The target was a PemK-like protein from Rhodobacterales.

Target sequence: MTDSDTPKIGQVWRYPYLWSHEADAGRIEGAKQRPTAVSLLTTNKEGEDVVMLVPLTTLDPAGNPFAVKVPETELRRAGLDPAVQAWVIANEYNFEAYKRTYYLEPGAHQGQFSSMFIKLVQGKMVEAIKSRKAKGVSRN

Starting binder sequence: EKLIKKATIDFSKYKGENEEEVWRQLETIFAGLLYYELNKDKEKVDKKEAKEFQKEVKKAVKILKKAGVNVEAEEVEFNN

Modelled complex:
């Protein structure tokens, strides 16, 4: 497996993200592919990469304090249209083992946020978790 | 001060009980890992804050183990 096929922090992938409200309603699959960012990597006992994924949206998050607007320069880094406003929603995440599902497919990698921007996202995630406002969905 | 740099999470003995509490403790582990990522390139880390994160991580690891979720933590030392 080449380095380009392995997820890395800051990378943006097309991914069938499952929102917490969809999971609460009993859905087990995301309705659409959407840009998602790798915010954290860890490992399971089989040595597989386990990824923590946060979604991007083009819908105005209207007062969500954990939404992080993506600057034009970062949209370009992520392989996204810089003319279309987008936000990372840092109080939601999907969690999965990379090799256990086909949702993070080779070739779905679109780009990569700068270290500075992904750290801003990570900071908002910590804030959301500590205030108990984060909602996670396991995809395994 | 030590911070959790990486975690290996083993669900093989987890029976699905107390899911909300287990998830809450996993989020504590995630917060610790994220805290490391935020601080890994800094010259200094806030000693009191780092101790508090690490204390919560250690507590979460114990609770998760009792629930059948083993977390093996890889730690790194920060110079203050």
């Amino acid at each position: 497996m080449t380095d380009s096929d392995t997820p890395k922090i800051g990378q943006v992938w097309r991914y069938p993200y499952l929102w917490s409200h969809e999971a609460d309603a009993g859905r087990i699959e995301g309705a659409k592919q959407r840009p998602t960012a790798v915010s954290l990597l860890t490992t399971n006992k089989e040595g597989e990469d386990v990824v923590m994924l946060v979604p991007l949206t083009t819908l105005d998050p209207a007062g969500n304090p954990f939404a992080v607007k993506v600057p034009e320069t970062e949209l370009r880094r992520a392989g996204l249209d810089p003319a279309v406003q987008a936000w990372v929603i840092a109080n939601e995440y999907n969690f999965e083992a990379y090799k256990r599902t086909y949702y993070l497919e080779p070739g779905a990698h679109q780009g990569q946020f700068s270290s500075m921007f992904i750290k801003l996202v990570q900071g908002k995630m910590v804030e959301a978790i500590k205030s108990r406002k984060a909602k996670g969905v396991s995809r395994n | 001060e030590k911070l959790i740099k990486k975690a290996t999470i083993d669900f093989s003995k987890y029976k699905g009980e107390n899911e909300e509490e287990v998830w809450r403790q996993l989020e504590t582990i995630f917060a610790g890992l994220l805290y490391y990522e935020l601080n890994k390139d800094k010259e200094k880390v806030d000693k009191k804050e780092a101790k508090e994160f690490q204390k919560e991580v250690k507590k979460a690891v114990k609770i998760l183990k009792k629930a059948g979720v083993n977390v093996e933590a890889e730690e790194v030392e920060f110079n203050n």

All structures were computed, and each effect came from comparing predicted interfaces, not from measurement.

The first step combined Lys6→Arg, Arg24→Phe and Phe53→Tyr in the binder, and predicted affinity rose. On the first strand, Lys6 had only grazed target Thr43, whereas arginine hydrogen-bonded to it. On the first helix, Arg24 had sat near the like-charged target Arg132, and phenylalanine rested against that residue instead, plausibly relieving repulsion. On the second helix, Phe53 had leaned on target Val126 and Lys130, and tyrosine formed a hydrogen bond with the lysine. No substitution could be credited individually, but all three entered the template, the design on which later steps were built.

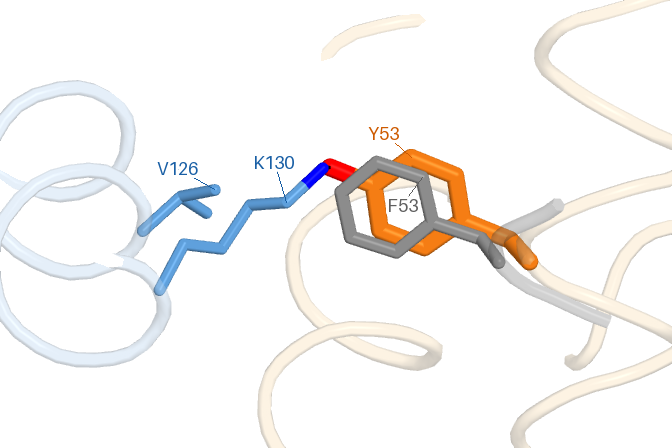
Phe53→Tyr beside target Val126 and Lys130, with the old side chain in gray, the new one in orange and target residues in blue. In every panel, a dashed line is a polar contact in that particular model; some don't hold up in repeat predictions, and the text doesn't count them.

Phe30→Met, in the binder's first helix, left predicted affinity about the same. The phenylalanine had covered Leu40, Met52 and Tyr93 on the target's strands. Methionine kept Met52 and Tyr93 and exchanged Leu40 for Ile129, suggesting that a flexible nonpolar chain could serve this patch as well as a ring. The template was unchanged.

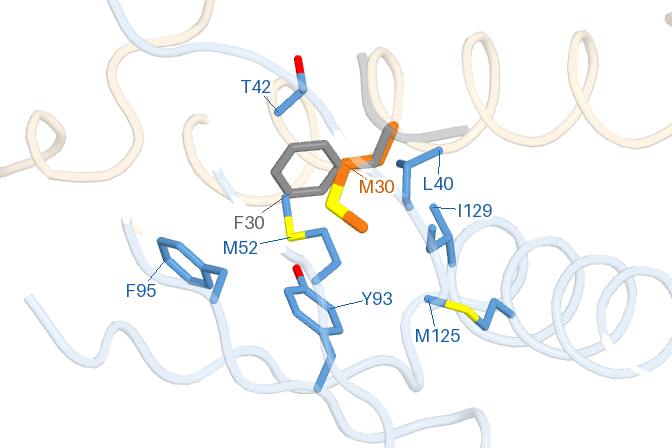
Phe30→Met among target Leu40, Met52, Tyr93 and Ile129.

Substituting Glu37→His was expected neither to help nor to hurt. Both side chains lay against Ile9 in a target loop, so a negative charge appeared unnecessary at this point on the first helix. The bond between binder Arg6 and target Thr43 disappeared without evident cost. Glu37 was retained.

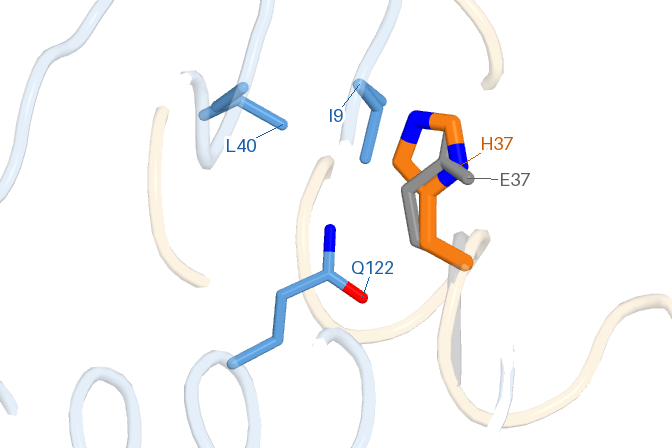
Glu37→His near target Ile9, Leu40 and Gln122.

With Phe30→Leu, the design was about as likely to bind as the template, by the model. Leucine preserved the contacts with target Met52 and Tyr93, gave up Leu40 and reached Phe95. Like methionine, it seemed to supply enough hydrophobic surface without aromaticity. Phe30 stayed.

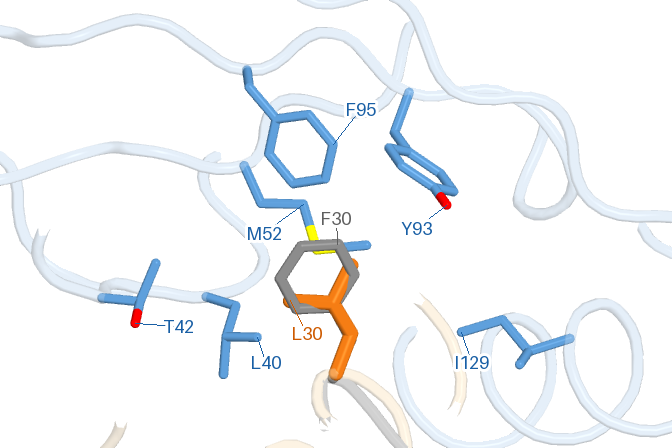
Phe30→Leu facing target Leu40, Met52, Tyr93 and Phe95.

The next step made Glu27→Ala, Leu33→Tyr and Leu38→Val together, and was expected to give a much weaker binder. In the template, these first-helix residues had provided, respectively, a hydrogen bond to target Tyr93, contact with Leu40, and contact with Lys119, Gln122 and Gly123. The model could not place the variant reliably, so its contacts could not be read. Losing a polar partner or crowding Leu40 might have contributed, but the causes were inseparable. The set was discarded.

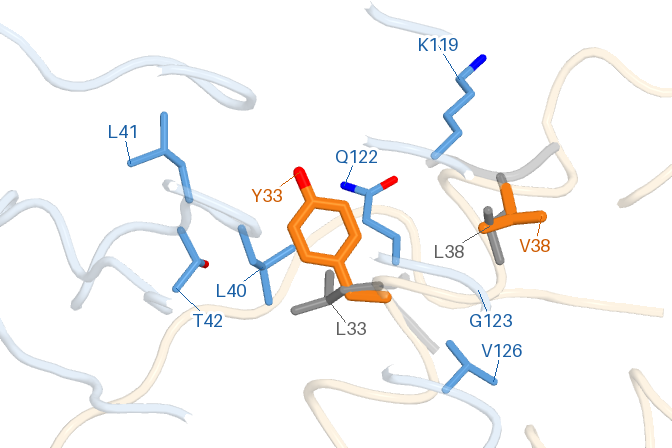
Leu38→Val and Leu33→Tyr with target Leu40, Lys119, Gln122 and Gly123.

Phe11→Leu, Leu34→Phe and Leu38→Glu lowered predicted affinity sharply. Phe11, in the loop after the binder's first strand, had touched target Phe95, and leucine found no lasting partner. Glu38 likewise lost its hold on the target helix. Leu34 had nestled among target Leu40, Gln122, Met125 and Val126, and phenylalanine added Ser39, Met52 and Ile129. That wider reach evidently did not rescue the combination, which was dropped.

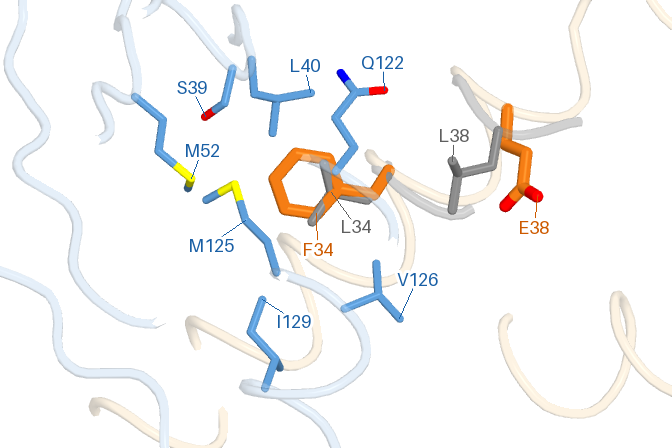
Leu34→Phe and Leu38→Glu near target Ser39, Leu40, Gln122, Met125 and Val126.

Combining Glu20→Met, Glu27→Leu and Leu34→Ile was expected to hurt considerably. Binder position 20 made no persistent contact in either form, and Ile34 touched the same target residues as leucine had. Leu27 lay against target Tyr93, Ile129 and Ala134 but could not reproduce the glutamate's hydrogen bond to Tyr93. That loss was a plausible cause, although isoleucine's branching close to the helix backbone might also have mattered. None was kept.

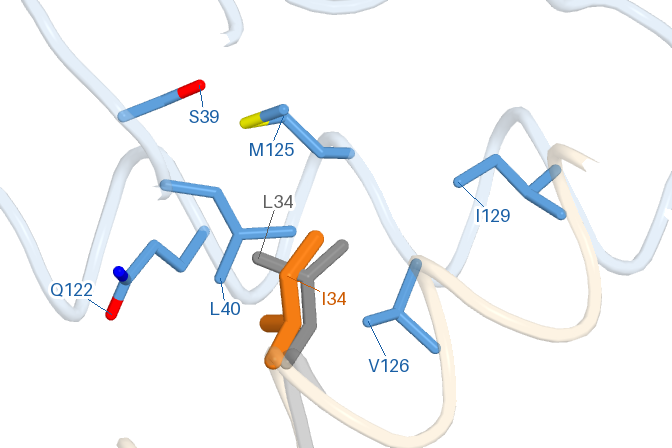
Leu34→Ile among target Leu40, Gln122, Met125 and Val126.

Ile9→Asn made the design less likely to bind, by the model. Binder Ile9 had rested against target Thr42 while its backbone paired with Thr43, joining a strand from each protein. Asparagine kept neither interaction and only brushed target Asn44. Isoleucine favors strand geometry more than asparagine does, so the side chain probably supported the backbone pairing as well as the nonpolar contact. The template kept Ile9.

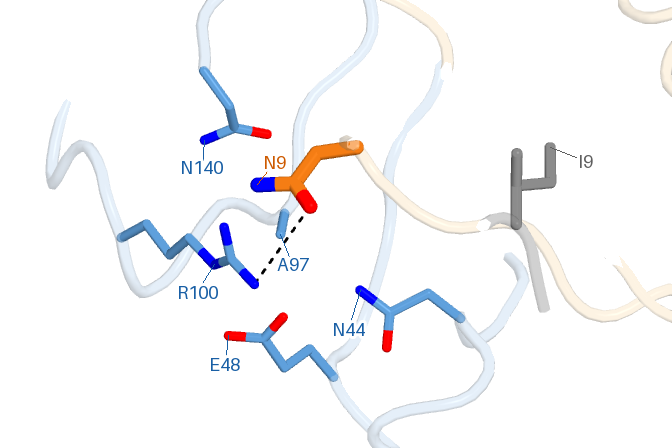
Ile9→Asn near target Asn44 and Glu48, with the old binder laid onto the new pose.

After Trp23→Gln, predicted affinity was higher. The tryptophan, on the first helix, had contacted target Tyr93 and Gly136, whereas glutamine merely skimmed Gly136. The gains appeared elsewhere: binder Ile9 added backbone hydrogen bonding with target Lys45, and binder Phe11 reached target Asn44 and Val50. Removing the bulky ring may have let the strand and its following loop settle more closely. This variant became the template.

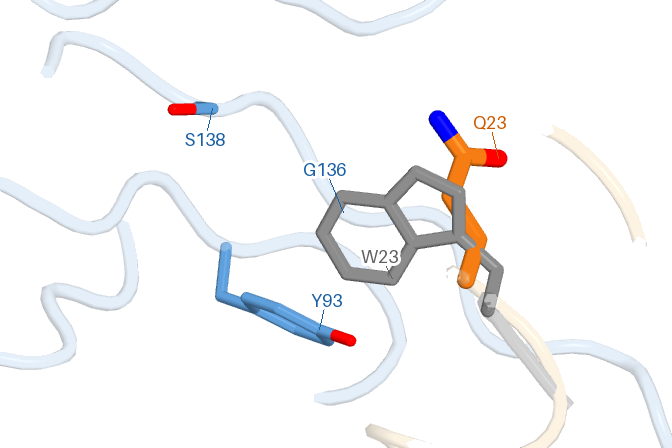
Trp23→Gln beside target Tyr93, Gly136 and Ser138.

Leu33→Phe was expected to yield a far weaker binder. The ring kept leucine's contact with target Leu40 and extended to Thr42, but binder Ala7 and Ile9 lost their backbone bonds to target Thr43, and Ile9 also lost its bond to Lys45. The larger side chain apparently pried the paired strands apart, a reading also compatible with the earlier variant containing Tyr33. Leucine was retained.

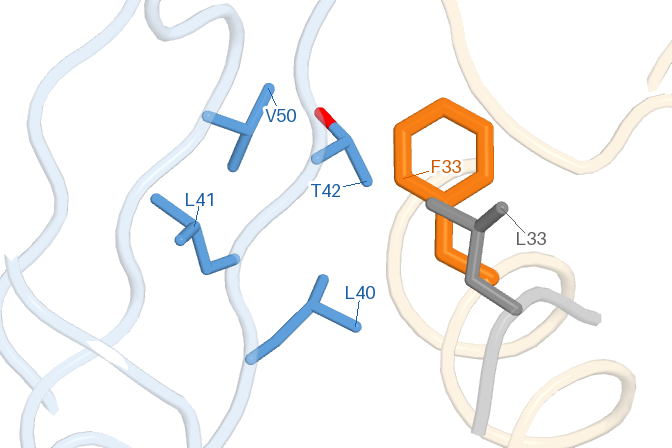
Leu33→Phe next to target Leu40, Leu41, Thr42 and Val50.

A step comprising Glu1→Met, Tyr53→Leu and Asn70→Asp left the design much less likely to bind, by the model. Binder positions 1 and 70 had no stable target partners before or after. Tyr53 by then touched target Val126 and Lys130 only lightly, and leucine made no sustained contact. Farther away, binder Ile9 lost its bond to target Lys45, and Phe11 left target Asn44 and Val50. The small local changes did not explain so large a decline, and the set was rejected.

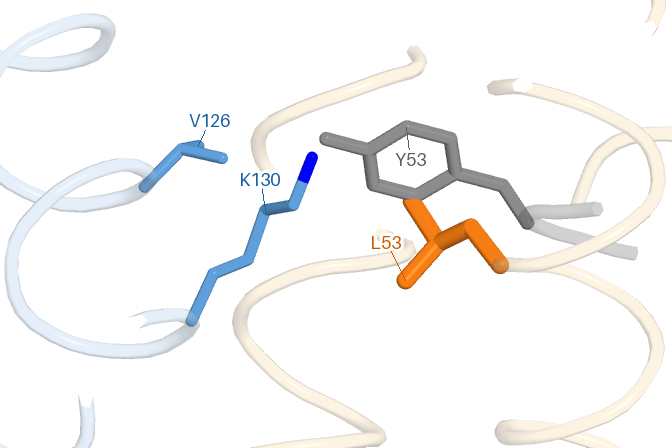
Tyr53→Leu opposite target Val126 and Lys130.

Leu38→Ile was expected to help. Leucine had spanned Lys119, Gln122 and Gly123 on the target helix, while isoleucine touched only Gln122. Elsewhere, Tyr14 in the binder's loop gained a hydrogen bond to the backbone of target Gly136. The differently shaped side chain may have allowed a small adjustment in seating, although its own contacts did not account for the gain. Ile38 was carried into the template.

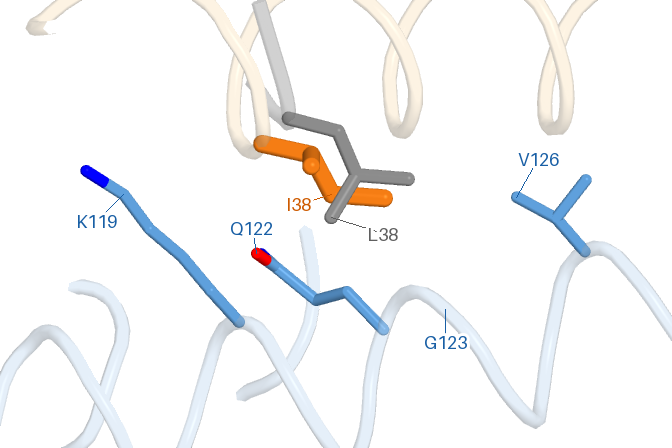
Leu38→Ile alongside target Lys119, Gln122, Gly123 and Val126.

With Asp10→Ala, Leu34→Ile and Glu37→Arg, predicted affinity fell steeply. Alanine removed the salt bridge from the binder's loop to target Lys45, and Ile34 lost target Met125. Arg37 stayed against target Ile9 and added a hydrogen bond to the backbone of target Leu41. The binder shifted as a whole, and its Ala7 no longer paired with target Thr43. Any of the three could have displaced it, and all were discarded.

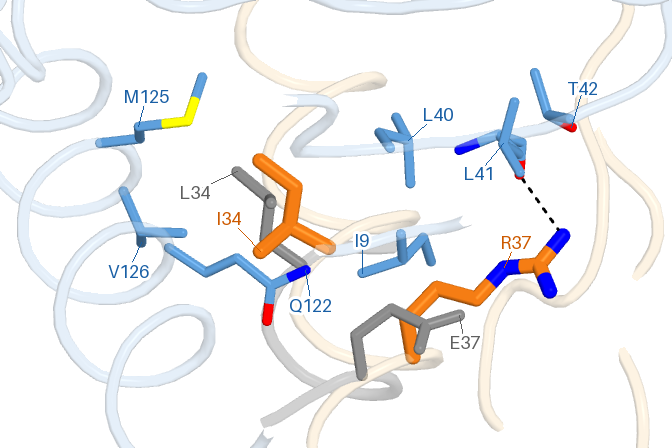
Leu34→Ile and Glu37→Arg with target Ile9, Leu41, Gln122 and Met125.

Glu27→Phe was expected to produce a weaker binder. Glutamate had touched target Tyr93 and Ile129 and hydrogen-bonded to the tyrosine. Phenylalanine touched both and spread over Ala134, Lys135 and Gly136, but that bond was gone, as was the one from binder Tyr14 to target Gly136. Together with the earlier alanine and leucine variants, this suggested that a hydrogen-bond acceptor was worth more here than added nonpolar surface. Glu27 remained.

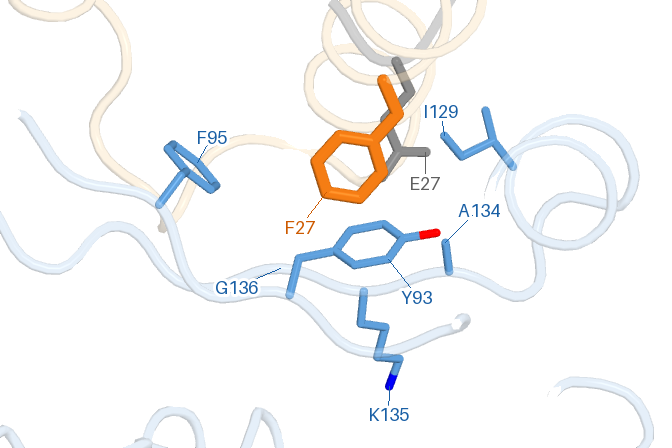
Glu27→Phe against target Tyr93, Ile129, Ala134, Lys135 and Gly136.

Glu20→Lys made no appreciable difference to predicted affinity. Neither side chain engaged the target consistently, and no other contacts changed. This first-helix position seemed to lie far enough outside the interface to tolerate a charge reversal. The template stood.

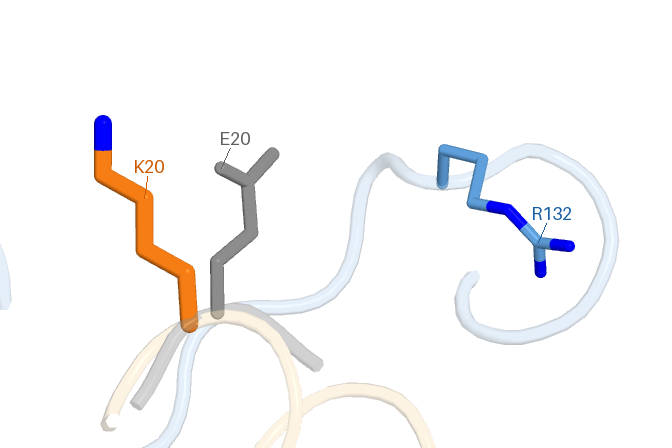
Glu20→Lys shown with target Arg132.

With Asp10→Gln, Phe30→Tyr and Leu34→Tyr, the design was expected to bind far more weakly. Gln10 still touched target Lys45 but lacked the charge for a salt bridge. Tyr30 kept target Met52 and Tyr93 and lost Leu40, while Tyr34 hydrogen-bonded to target Ser39 and reached Ile129. Introducing hydroxyls and extra bulk into a largely nonpolar patch may have been costly, but this could not be separated from the lost salt bridge. The substitutions were not adopted.

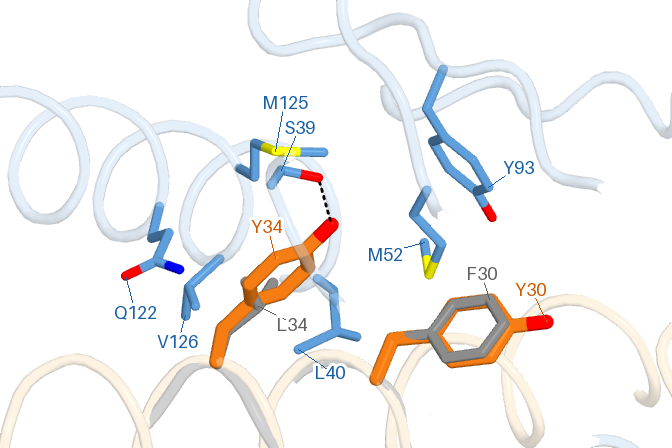
Leu34→Tyr and Phe30→Tyr among target Ser39, Leu40, Met52, Tyr93 and Met125.

Arg6→Val was expected to hurt. Arginine had only marginal contact with target Thr43 in this template, and valine had no steady contact. Along the same strand, binder Thr8 and Ile9 lost their contacts with target Thr43 and Thr42, respectively, while the Ala7 backbone gained a bond to Thr42. Similar rearrangements had been harmless in the Met30 and Leu30 variants, so the contacts left the decline unexplained. Arg6 was kept.

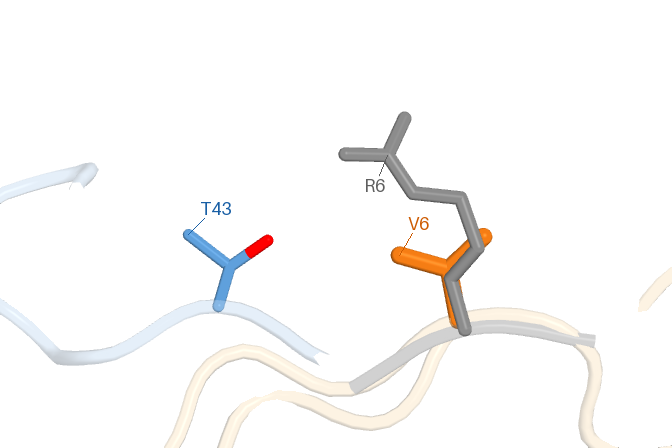
Arg6→Val beside target Thr43.

The best design overall carried Lys6→Arg, Trp23→Gln, Arg24→Phe, Leu38→Ile and Phe53→Tyr. It was expected to be a much stronger binder than the starting design, and its interface was modelled with confidence.

Final binder sequence: EKLIKRATIDFSKYKGENEEEVQFQLETIFAGLLYYEINKDKEKVDKKEAKEYQKEVKKAVKILKKAGVNVEAEEVEFNN

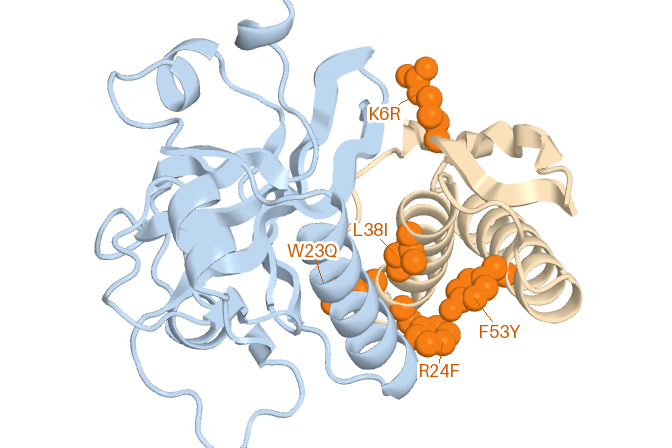
The whole final complex, with the target in pale blue, the binder in pale orange and the side chains that differ from the start as orange spheres.

Taken together, the predictions favored a binder that paired a strand with the target and laid a closely fitting helix beside it. Binder Ala7 and Ile9 supplied the backbone bonds to target Thr43 and Lys45, with a nonpolar, strand-favoring residue preferred at position 9. In the following loop, acidic Asp10 met target Lys45, aromatic Phe11 covered target Asn44, Val50 and Phe95, and Tyr14 bonded to target Gly136, although none of these was varied alone.

Along the binder helix, the model favored glutamate at 27 for target Tyr93, phenylalanine, methionine or leucine at 30 for target Met52 and Tyr93, and leucine at 33 for target Leu40. Leucine also remained the safest choice at 34, facing target Gln122, Met125 and Val126, though its alternatives appeared only in combinations. Glutamine was preferred to tryptophan at 23, isoleucine to leucine at 38, and arginine to valine at 6. Phe24 and Tyr53 had only joint support, and Asp41 formed an untested salt bridge with target Lys119. Position 20 tolerated lysine, and 37 histidine.

The predictions argued against aromatic bulk at 27 or 33, asparagine at 9, and substitutions that broke the strand pairing. Touching more of the target did not by itself raise predicted affinity, which appeared to depend more on keeping the strand, loop and helix seated together.